Editing a minibinder against a SnoaL-like domain protein

The target, a SnoaL-like domain protein from Pseudomonadota: MKTLLVGALALFVTTLASCTPPSETSGDTIIAARNAAFAQAFAAGDGTAVAAMYADGAIVMPDGASPVQGREAIMQFWQGFIDSGAARLELMTDETISAGSTTISERGRFRIFDAAGASIAEGKYVVVWTLEGGEWMLRWDIWNANAGPAPAG

The starting binder, a 74-residue minibinder: GLSPDLQRKIEAFRRFLRGLEDELAATPPDSPRAEELRSLHRESRFANNFGFWLQAVEEGVPITAKELAKVVFQ

Co-folded model of the target and the binder:
Amino acid sequence: MKTLLVGALALFVTTLASCTPPSETSGDTIIAARNAAFAQAFAAGDGTAVAAMYADGAIVMPDGASPVQGREAIMQFWQGFIDSGAARLELMTDETISAGSTTISERGRFRIFDAAGASIAEGKYVVVWTLEGGEWMLRWDIWNANAGPAPAG
Amino acid sequence: GLSPDLQRKIEAFRRFLRGLEDELAATPPDSPRAEELRSLHRESRFANNFGFWLQAVEEGVPITAKELAKVVFQ
């Protein structure tokens, strides 16, 4: 009576598991999608939709005005901006810098157009995006216009 | 109504706009300078109307940006 123990080791599948690499989504791709959503909400004239892209506790730091804090105040700010004649916003990202997996700093330029399509402002910005509840949200938003100071008498 | 401070700012801005319009009228219309003046006019109207609206809101005036524009530009 012979007991033959054949070890199951002969079925060693050395899968070099081709780890399917995670989808390569760069900070640039993430921010491009978020900026498109921001510009679309803005073009719709929807200050509530624009404000919904800001994190709870976000701070907006406009050119020549005091900081605006809280989603309600941010909504009213953007609605007044739109209602003052800003009909369309172009955003151009120049650089992103990731800090870990939950923070992206973005530097870019903007142009603003009225309903007739004429340029009424241009400038540059720095924003901080944070990943909150699976969504990329604006945390800090500062900009200023390229044009010189307000009209000097 | 609008505060005396805000009214003074609006009056100063109207004088600034008249100055731009007078210079534009005296500038060859196809020149680079005329385009600069037209751009400054558009940009200044937007930025100042919005800035005046922000001040009105901070002062508790129940006015929309559209209503304020009628005051500033009329």
């Amino acid at each position: 009576m012979k007991t033959l123990l054949v070890g199951a080791l002969a079925l060693f599948v050395t899968t070099l598991a081709s780890c399917t690499p995670p989808s390569e989504t760069s900070g640039d791709t993430i921010i491009a999608a978020r900026n498109a959503a921001f510009a679309q909400a803005f073009a719709a004239g929807d200050g509530t939709a624009v404000a919904a892209m800001y994190a709870d506790g976000a701070i907006v730091m406009p050119d020549g005005a005091s900081p605006v804090q809280g989603r309600e105040a941010i909504m009213q700010f953007w609605q007044g901006f739109i209602d003052s004649g800003a009909a369309r916003l172009e955003l151009m990202t120049d650089e992103t810098i990731s800090a870990g997996s939950t923070t992206i700093s973005e530097r870019g330029r903007f142009r603003i157009f009225d309903a007739a399509g004429a340029s009424i402002a241009e400038g540059k910005y720095v924003v901080v995006w944070t990943l909150e509840g699976g969504e990329w949200m604006l945390r800090w938003d500062i900009w200023n216009a390229n044009a010189g100071p307000a009209p000097a008498g | 109504g609008l505060s005396p401070d805000l009214q003074r700012k609006i009056e100063a801005f109207r004088r600034f706009l008249r100055g731009l319009e007078d210079e534009l009228a005296a500038t060859p219309p196809d020149s680079p300078r005329a385009e600069e003046l037209r751009s400054l006019h558009r940009e200044s109207r937007f930025a100042n109307n919005f800035g005046f609206w922000l001040q009105a809101v901070e002062e508790g005036v129940p006015i929309t940006a559209k209503e304020l524009a009628k005051v500033v530009f009329q």

The site includes a target helix carrying F77, G80, F81, D83 and S84, the loop residues G85 and A86, and a stretch from A118 to I120. The binder faces it mainly with its second helix, while its first helix reaches the target's tail at P151. All structures and outcomes here are a model's predictions, not laboratory measurements.

Each mutant is compared with the parent sequence, the best design so far. Residues are the binder's unless assigned to the target.

What does F13Y + N48Q do? Prediction: the mutant comes out behind. Both original residues rest against target P151. Y13 has no steady contact and Q48 only grazes target A150 and P151, so looser packing on the tail may be responsible.

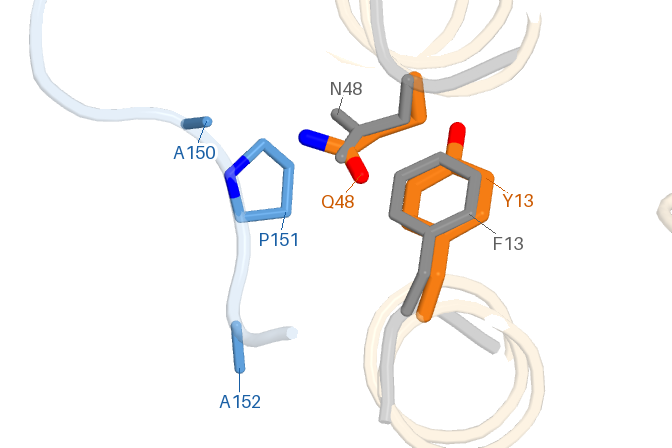
N48Q and F13Y near target A150, P151 and A152, with old side chains gray, new ones orange and target residues blue. Here and below, any dashes link polar atoms that lie close in one sampled model; a bond that most other predictions lack is treated as absent in the text.

How does N48D + F50S + L54V + A65L fare? Prediction: computed binding drops sharply, with no reliable placement. In the parent, F50 covers target F77, G80, F81 and S84, and L54 also meets target F77. Shrinking both probably strips away nonpolar surface, though the other edits may contribute.

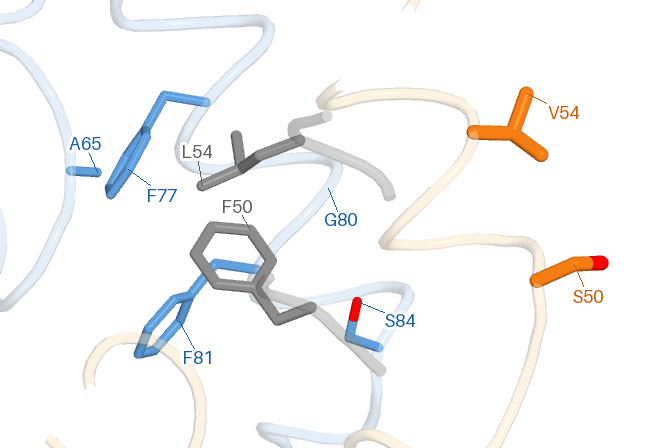
F50S and L54V overlaid on the parent's pose, with target F77, G80, F81 and S84.

What about E43D + F46Y? Prediction: it scores far below the parent, and its position is uncertain. E43 lies against target I120, and F46 sits among target F81, S84, G85, A86 and I120. Aspartate shortens the reach, while tyrosine brings a hydroxyl into largely nonpolar surroundings; either could hurt.

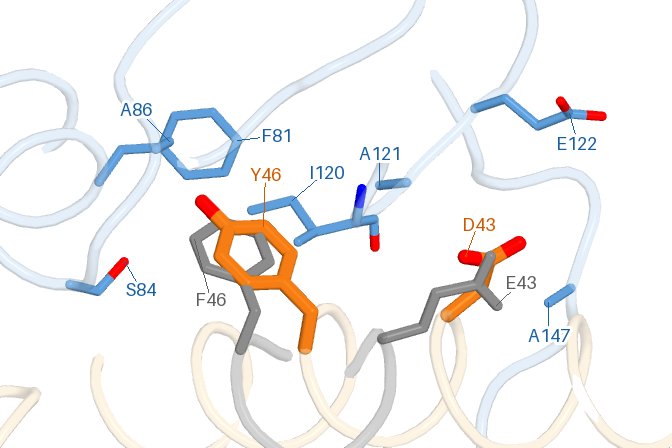
F46Y and E43D with target F81, S84, A86 and I120.

What happens with A12D + E43R? Prediction: the mutant is predicted to bind better and becomes the parent sequence. Position 12 has no steady target contact before or after. R43 meets target I120 as glutamate did, and its longer chain may suit that nonpolar residue, but the contacts do not establish which edit helps.

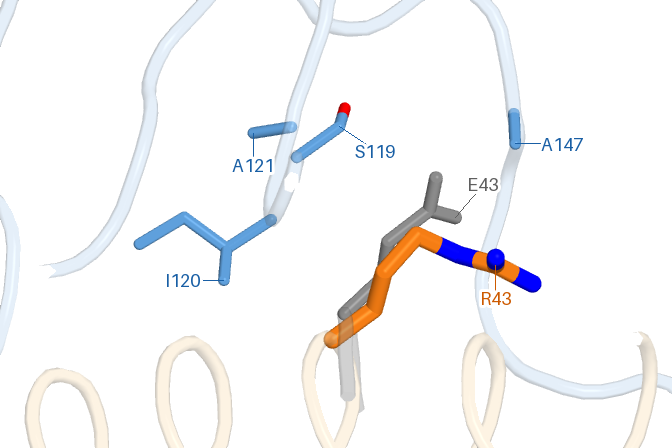
E43R beside target S119, I120 and A121.

Where does R43L + F46Y + A65E + K66D land? Prediction: far behind, without a dependable pose. On the parent's third helix, A65 touches target G80 and D83, and K66 also meets that aspartate. Two new acids could repel it, and the contacts of R43 and F46 are at stake too.

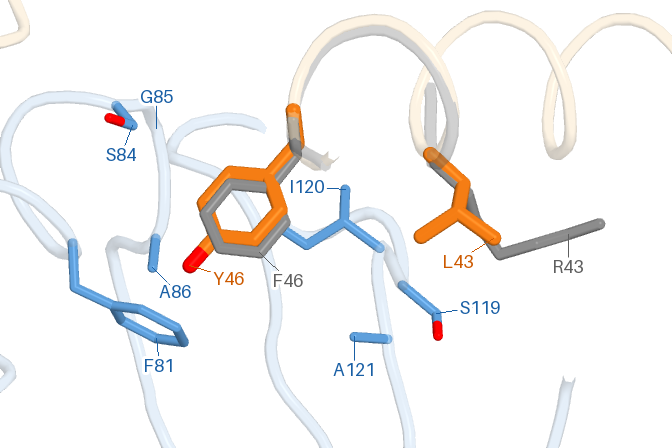
F46Y and R43L superimposed on the parent's pose, near target F81, S84 and I120.

How does F16H + R43A + F46I + F50I compare? Prediction: computed binding goes down steeply, and the model cannot settle on a placement. F16 had touched target G153, and R43 target I120. Isoleucine keeps positions 46 and 50 hydrophobic but may fit poorly where flat rings lay against the target.

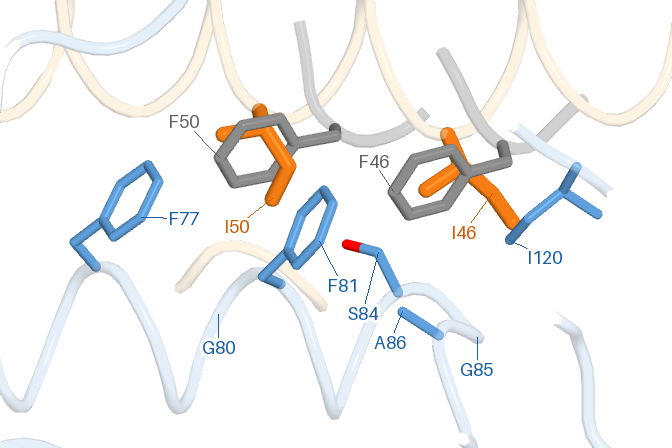
F46I and F50I with target F77, G80, F81, S84 and I120.

What does Q7A + A69K do? Prediction: it comes out about level, so the parent stays. Position 7 makes no steady contact either way. K69 newly brushes target D83, S84 and G85, and N49 gains a hydrogen bond to target S84, with no clear net benefit.

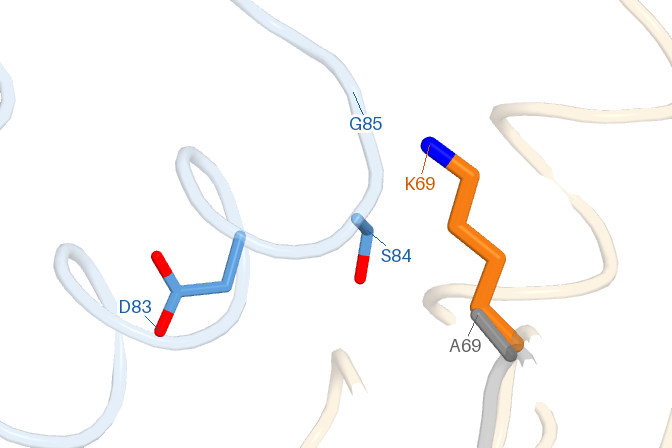
A69K beside target D83, S84 and G85.

And R42L + F50N? Prediction: the mutant is predicted to bind much worse, with no trustworthy pose. The parent's R42 lies on target A118 and hydrogen-bonds to the backbone of target S119, which a leucine side chain cannot do. Asparagine also puts a small polar group where F50 met the target's aromatic rings.

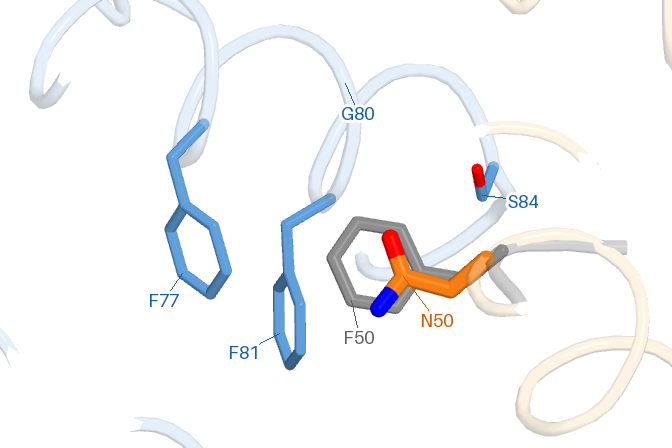
F50N laid onto the parent's pose, with target F77, G80, F81 and S84.

What comes of R43A + A65V? Prediction: it scores well below the parent. A43 still touches target I120, though with less side chain to offer. V65 adds target S84 to its neighbors, while K66 loses target D83, suggesting that extra bulk may displace the third helix.

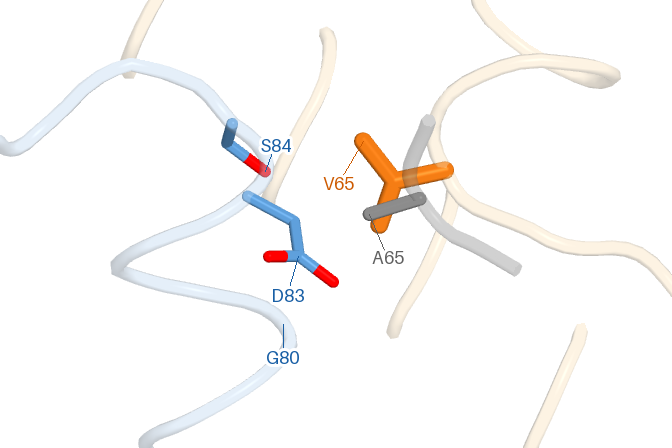
A65V against target G80, D83 and S84.

How does T27L + H41Y + N49A + A69K fare? Prediction: it comes out ahead, and these edits join the parent sequence. Positions 27 and 41 have no steady target contact, and position 49 still only skims target S84. K69 now packs against that serine. Since A69K brought no gain alongside Q7A, its companions here may matter, perhaps by steadying the fold.

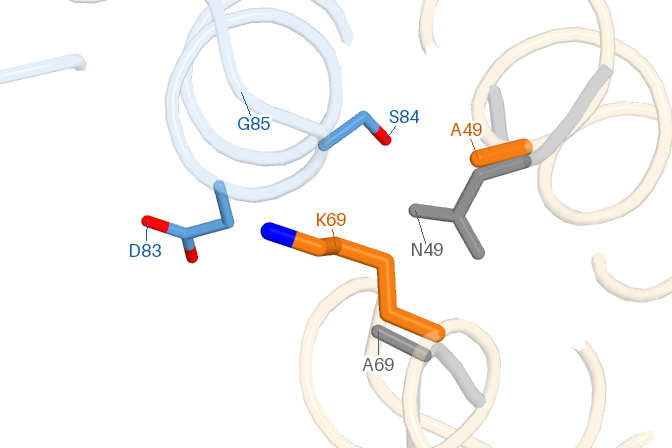
A69K and N49A near target D83, S84 and G85.

What about N48I + E58S + A65Y + K66T? Prediction: computed binding falls a long way, and the pose is unresolved. In this parent, N48 has no steady contact and E58 just reaches target S66. Likelier causes are tyrosine crowding target G80 and D83, and the loss of K66's positive charge beside that aspartate.

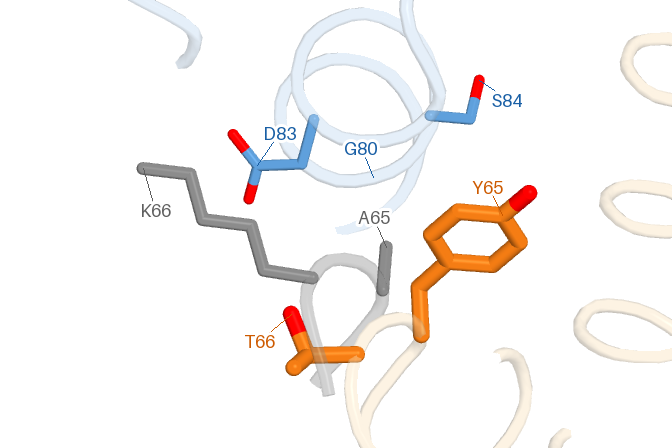
A65Y and K66T with target G80, D83 and S84.

Where does L40Y + F50V + A65Q + K66E land? Prediction: far below the parent, with no reliable placement. L40 had only grazed target A150. Valine removes F50's ring, glutamine enlarges position 65, and glutamate puts a like charge by target D83, so several causes are plausible.

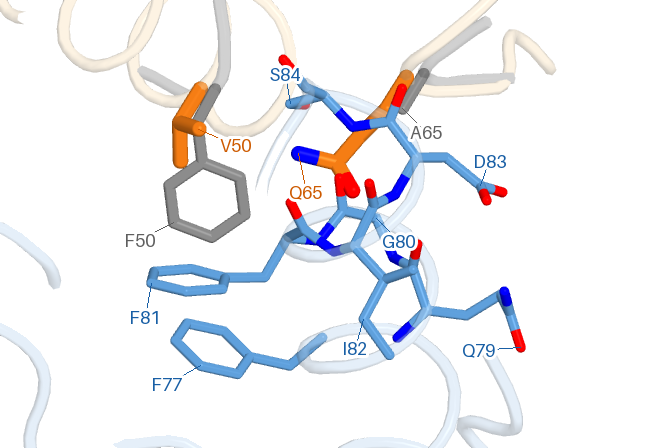
F50V and A65Q overlaid on the parent's pose, with target F77, G80, F81 and D83.

What happens with L40R + S44M + F46M + W53L? Prediction: the edits are predicted to diminish binding greatly, leaving the pose uncertain. L40 and S44 had only light contact with the target's tail. Losing the rings of F46 and of W53, which lay on target F77 and G80, probably matters more.

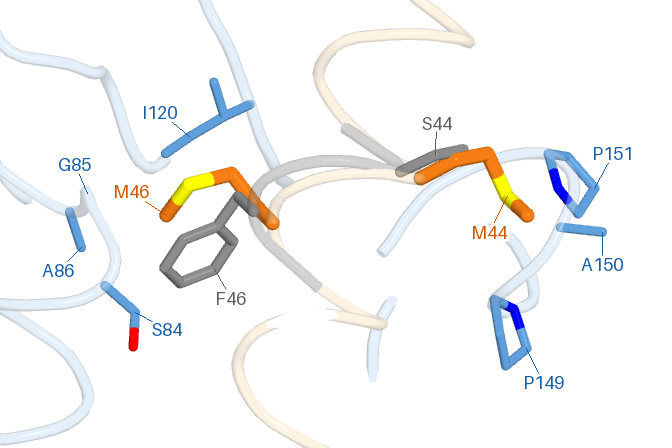
F46M and S44M superimposed on the parent's pose, near target S84, A86, I120 and P149.

How does R42K + F46Y compare? Prediction: it comes out far behind. K42 keeps the positive charge and the contact with target A118, but loses the hydrogen bond to target S119. Y46 has the same neighbors as phenylalanine. The lost bond or a poorly accommodated hydroxyl could explain why such conservative edits cost so much.

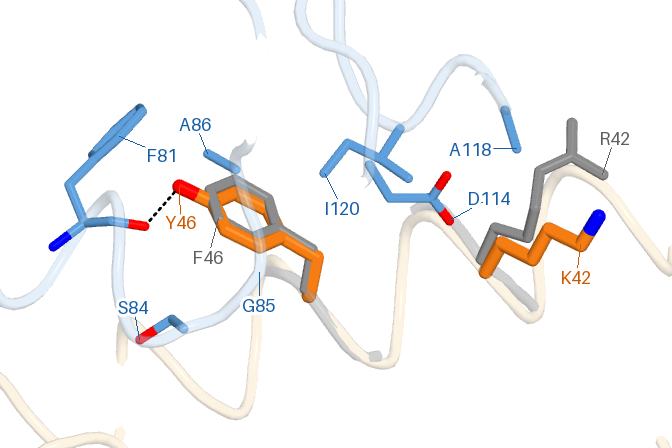
F46Y and R42K with target F81, S84, A118 and I120.

What does R42I + F46W + A47N + K66H do? Prediction: computed binding goes down heavily. W46 keeps its neighbors and adds a hydrogen bond to the backbone of target F81, N47 brushes target A150, and H66 still meets target D83. I42 stays on target A118 but forfeits the bond to target S119, a loss the new contacts may not repay.

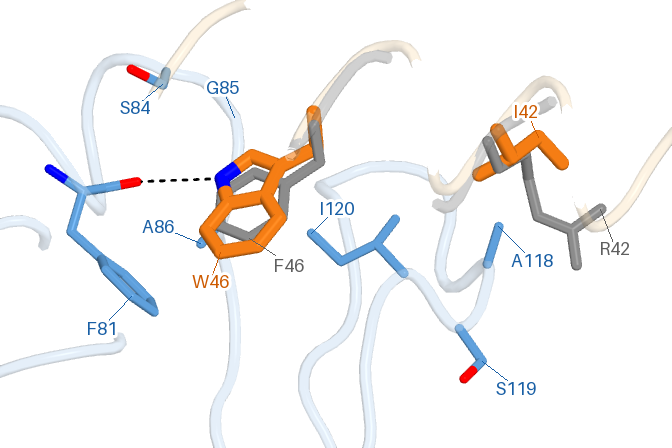
F46W and R42I with target F81, A118, S119 and I120.

And L40M + A49E + A65G + K69I? Prediction: the mutant is predicted to bind far worse. M40 loses a faint contact, E49 and I69 stay by target S84, and F46 trades target G85 for A121. G65 leaves target G80 and scarcely reaches D83. Glycine may weaken both packing and helix, and the charge near target D83 also becomes less favorable.

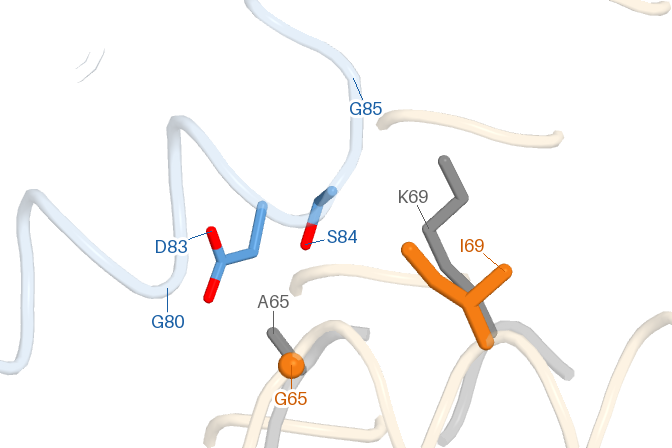
K69I and A65G beside target G80, D83 and S84.

What comes of R43L + A65S? Prediction: it scores far below the parent and has no dependable pose. Leucine might seem suited to target I120, and serine adds only a hydroxyl beside target G80 and D83. The parent's contacts do not reveal which edit is costly.

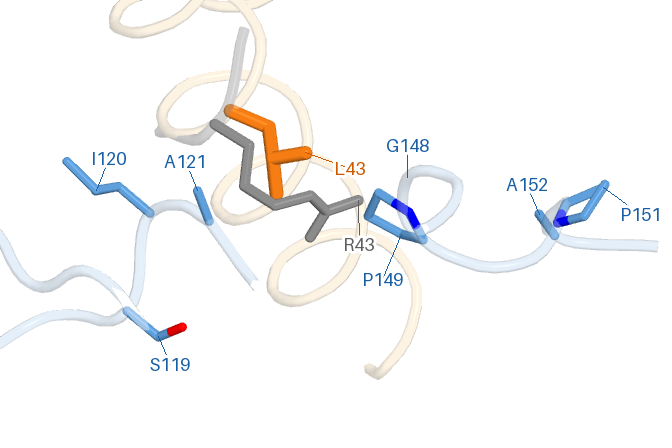
R43L near target S119, I120 and A121.

How does L40R + F50L + L54V + A65I fare? Prediction: it falls far behind. L50 keeps only target F81, losing F77, G80 and S84. V54 touches target A65 and F77, I65 takes up target S84 as K69 loses it, and R40 skims target P151. F46 swaps target G85 for I112 and A121, and E58 hydrogen-bonds to the backbone of target S66. The binder seems to shift without replacing the packing F50 supplied.

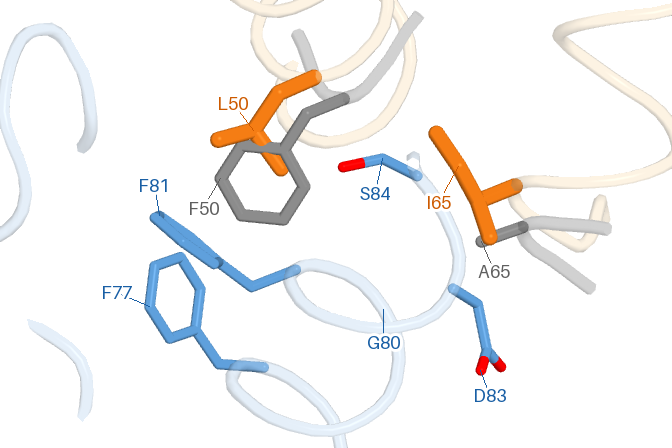
F50L and A65I with target F77, G80, F81, D83 and S84.

The best design carries A12D + T27L + H41Y + E43R + N49A + A69K. It is predicted to bind far better than the start, with a confidently modelled interface.

Its sequence: GLSPDLQRKIEDFRRFLRGLEDELAALPPDSPRAEELRSLYRRSRFANAFGFWLQAVEEGVPITAKELKKVVFQ

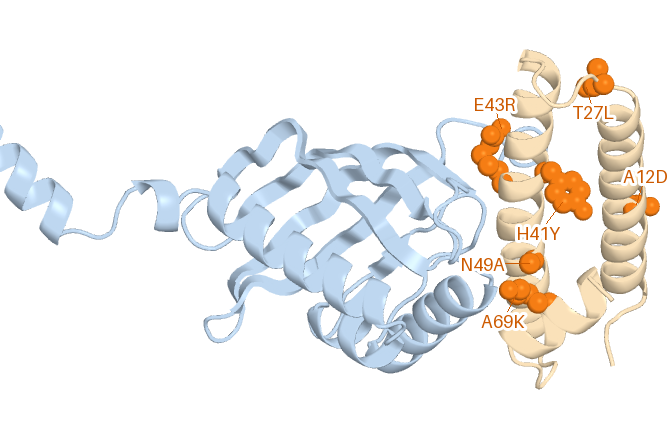
The final complex, with the target pale blue, the binder pale orange and side chains that differ from the start as orange spheres.

For this target, the predictions favor an aromatic center on the binder's second helix: phenylalanine at 46 between target F81 and I120, phenylalanine at 50 across target F77 to S84, and W53 and L54 against target F77. On one flank, they favor arginine at 42 for its hydrogen bond to the target S119 backbone, and arginine at 43 along target I120. On the other, they favor alanine at 65 against target G80, with lysines at 66 and 69 by target D83 and S84.

The predictions argue against replacing either central phenylalanine, even with another ring at 46, giving up R42's hydrogen bond, making position 65 larger or smaller, or placing acids near target D83. Every mutant combines edits, so these preferences are inferred from patterns, and none is isolated.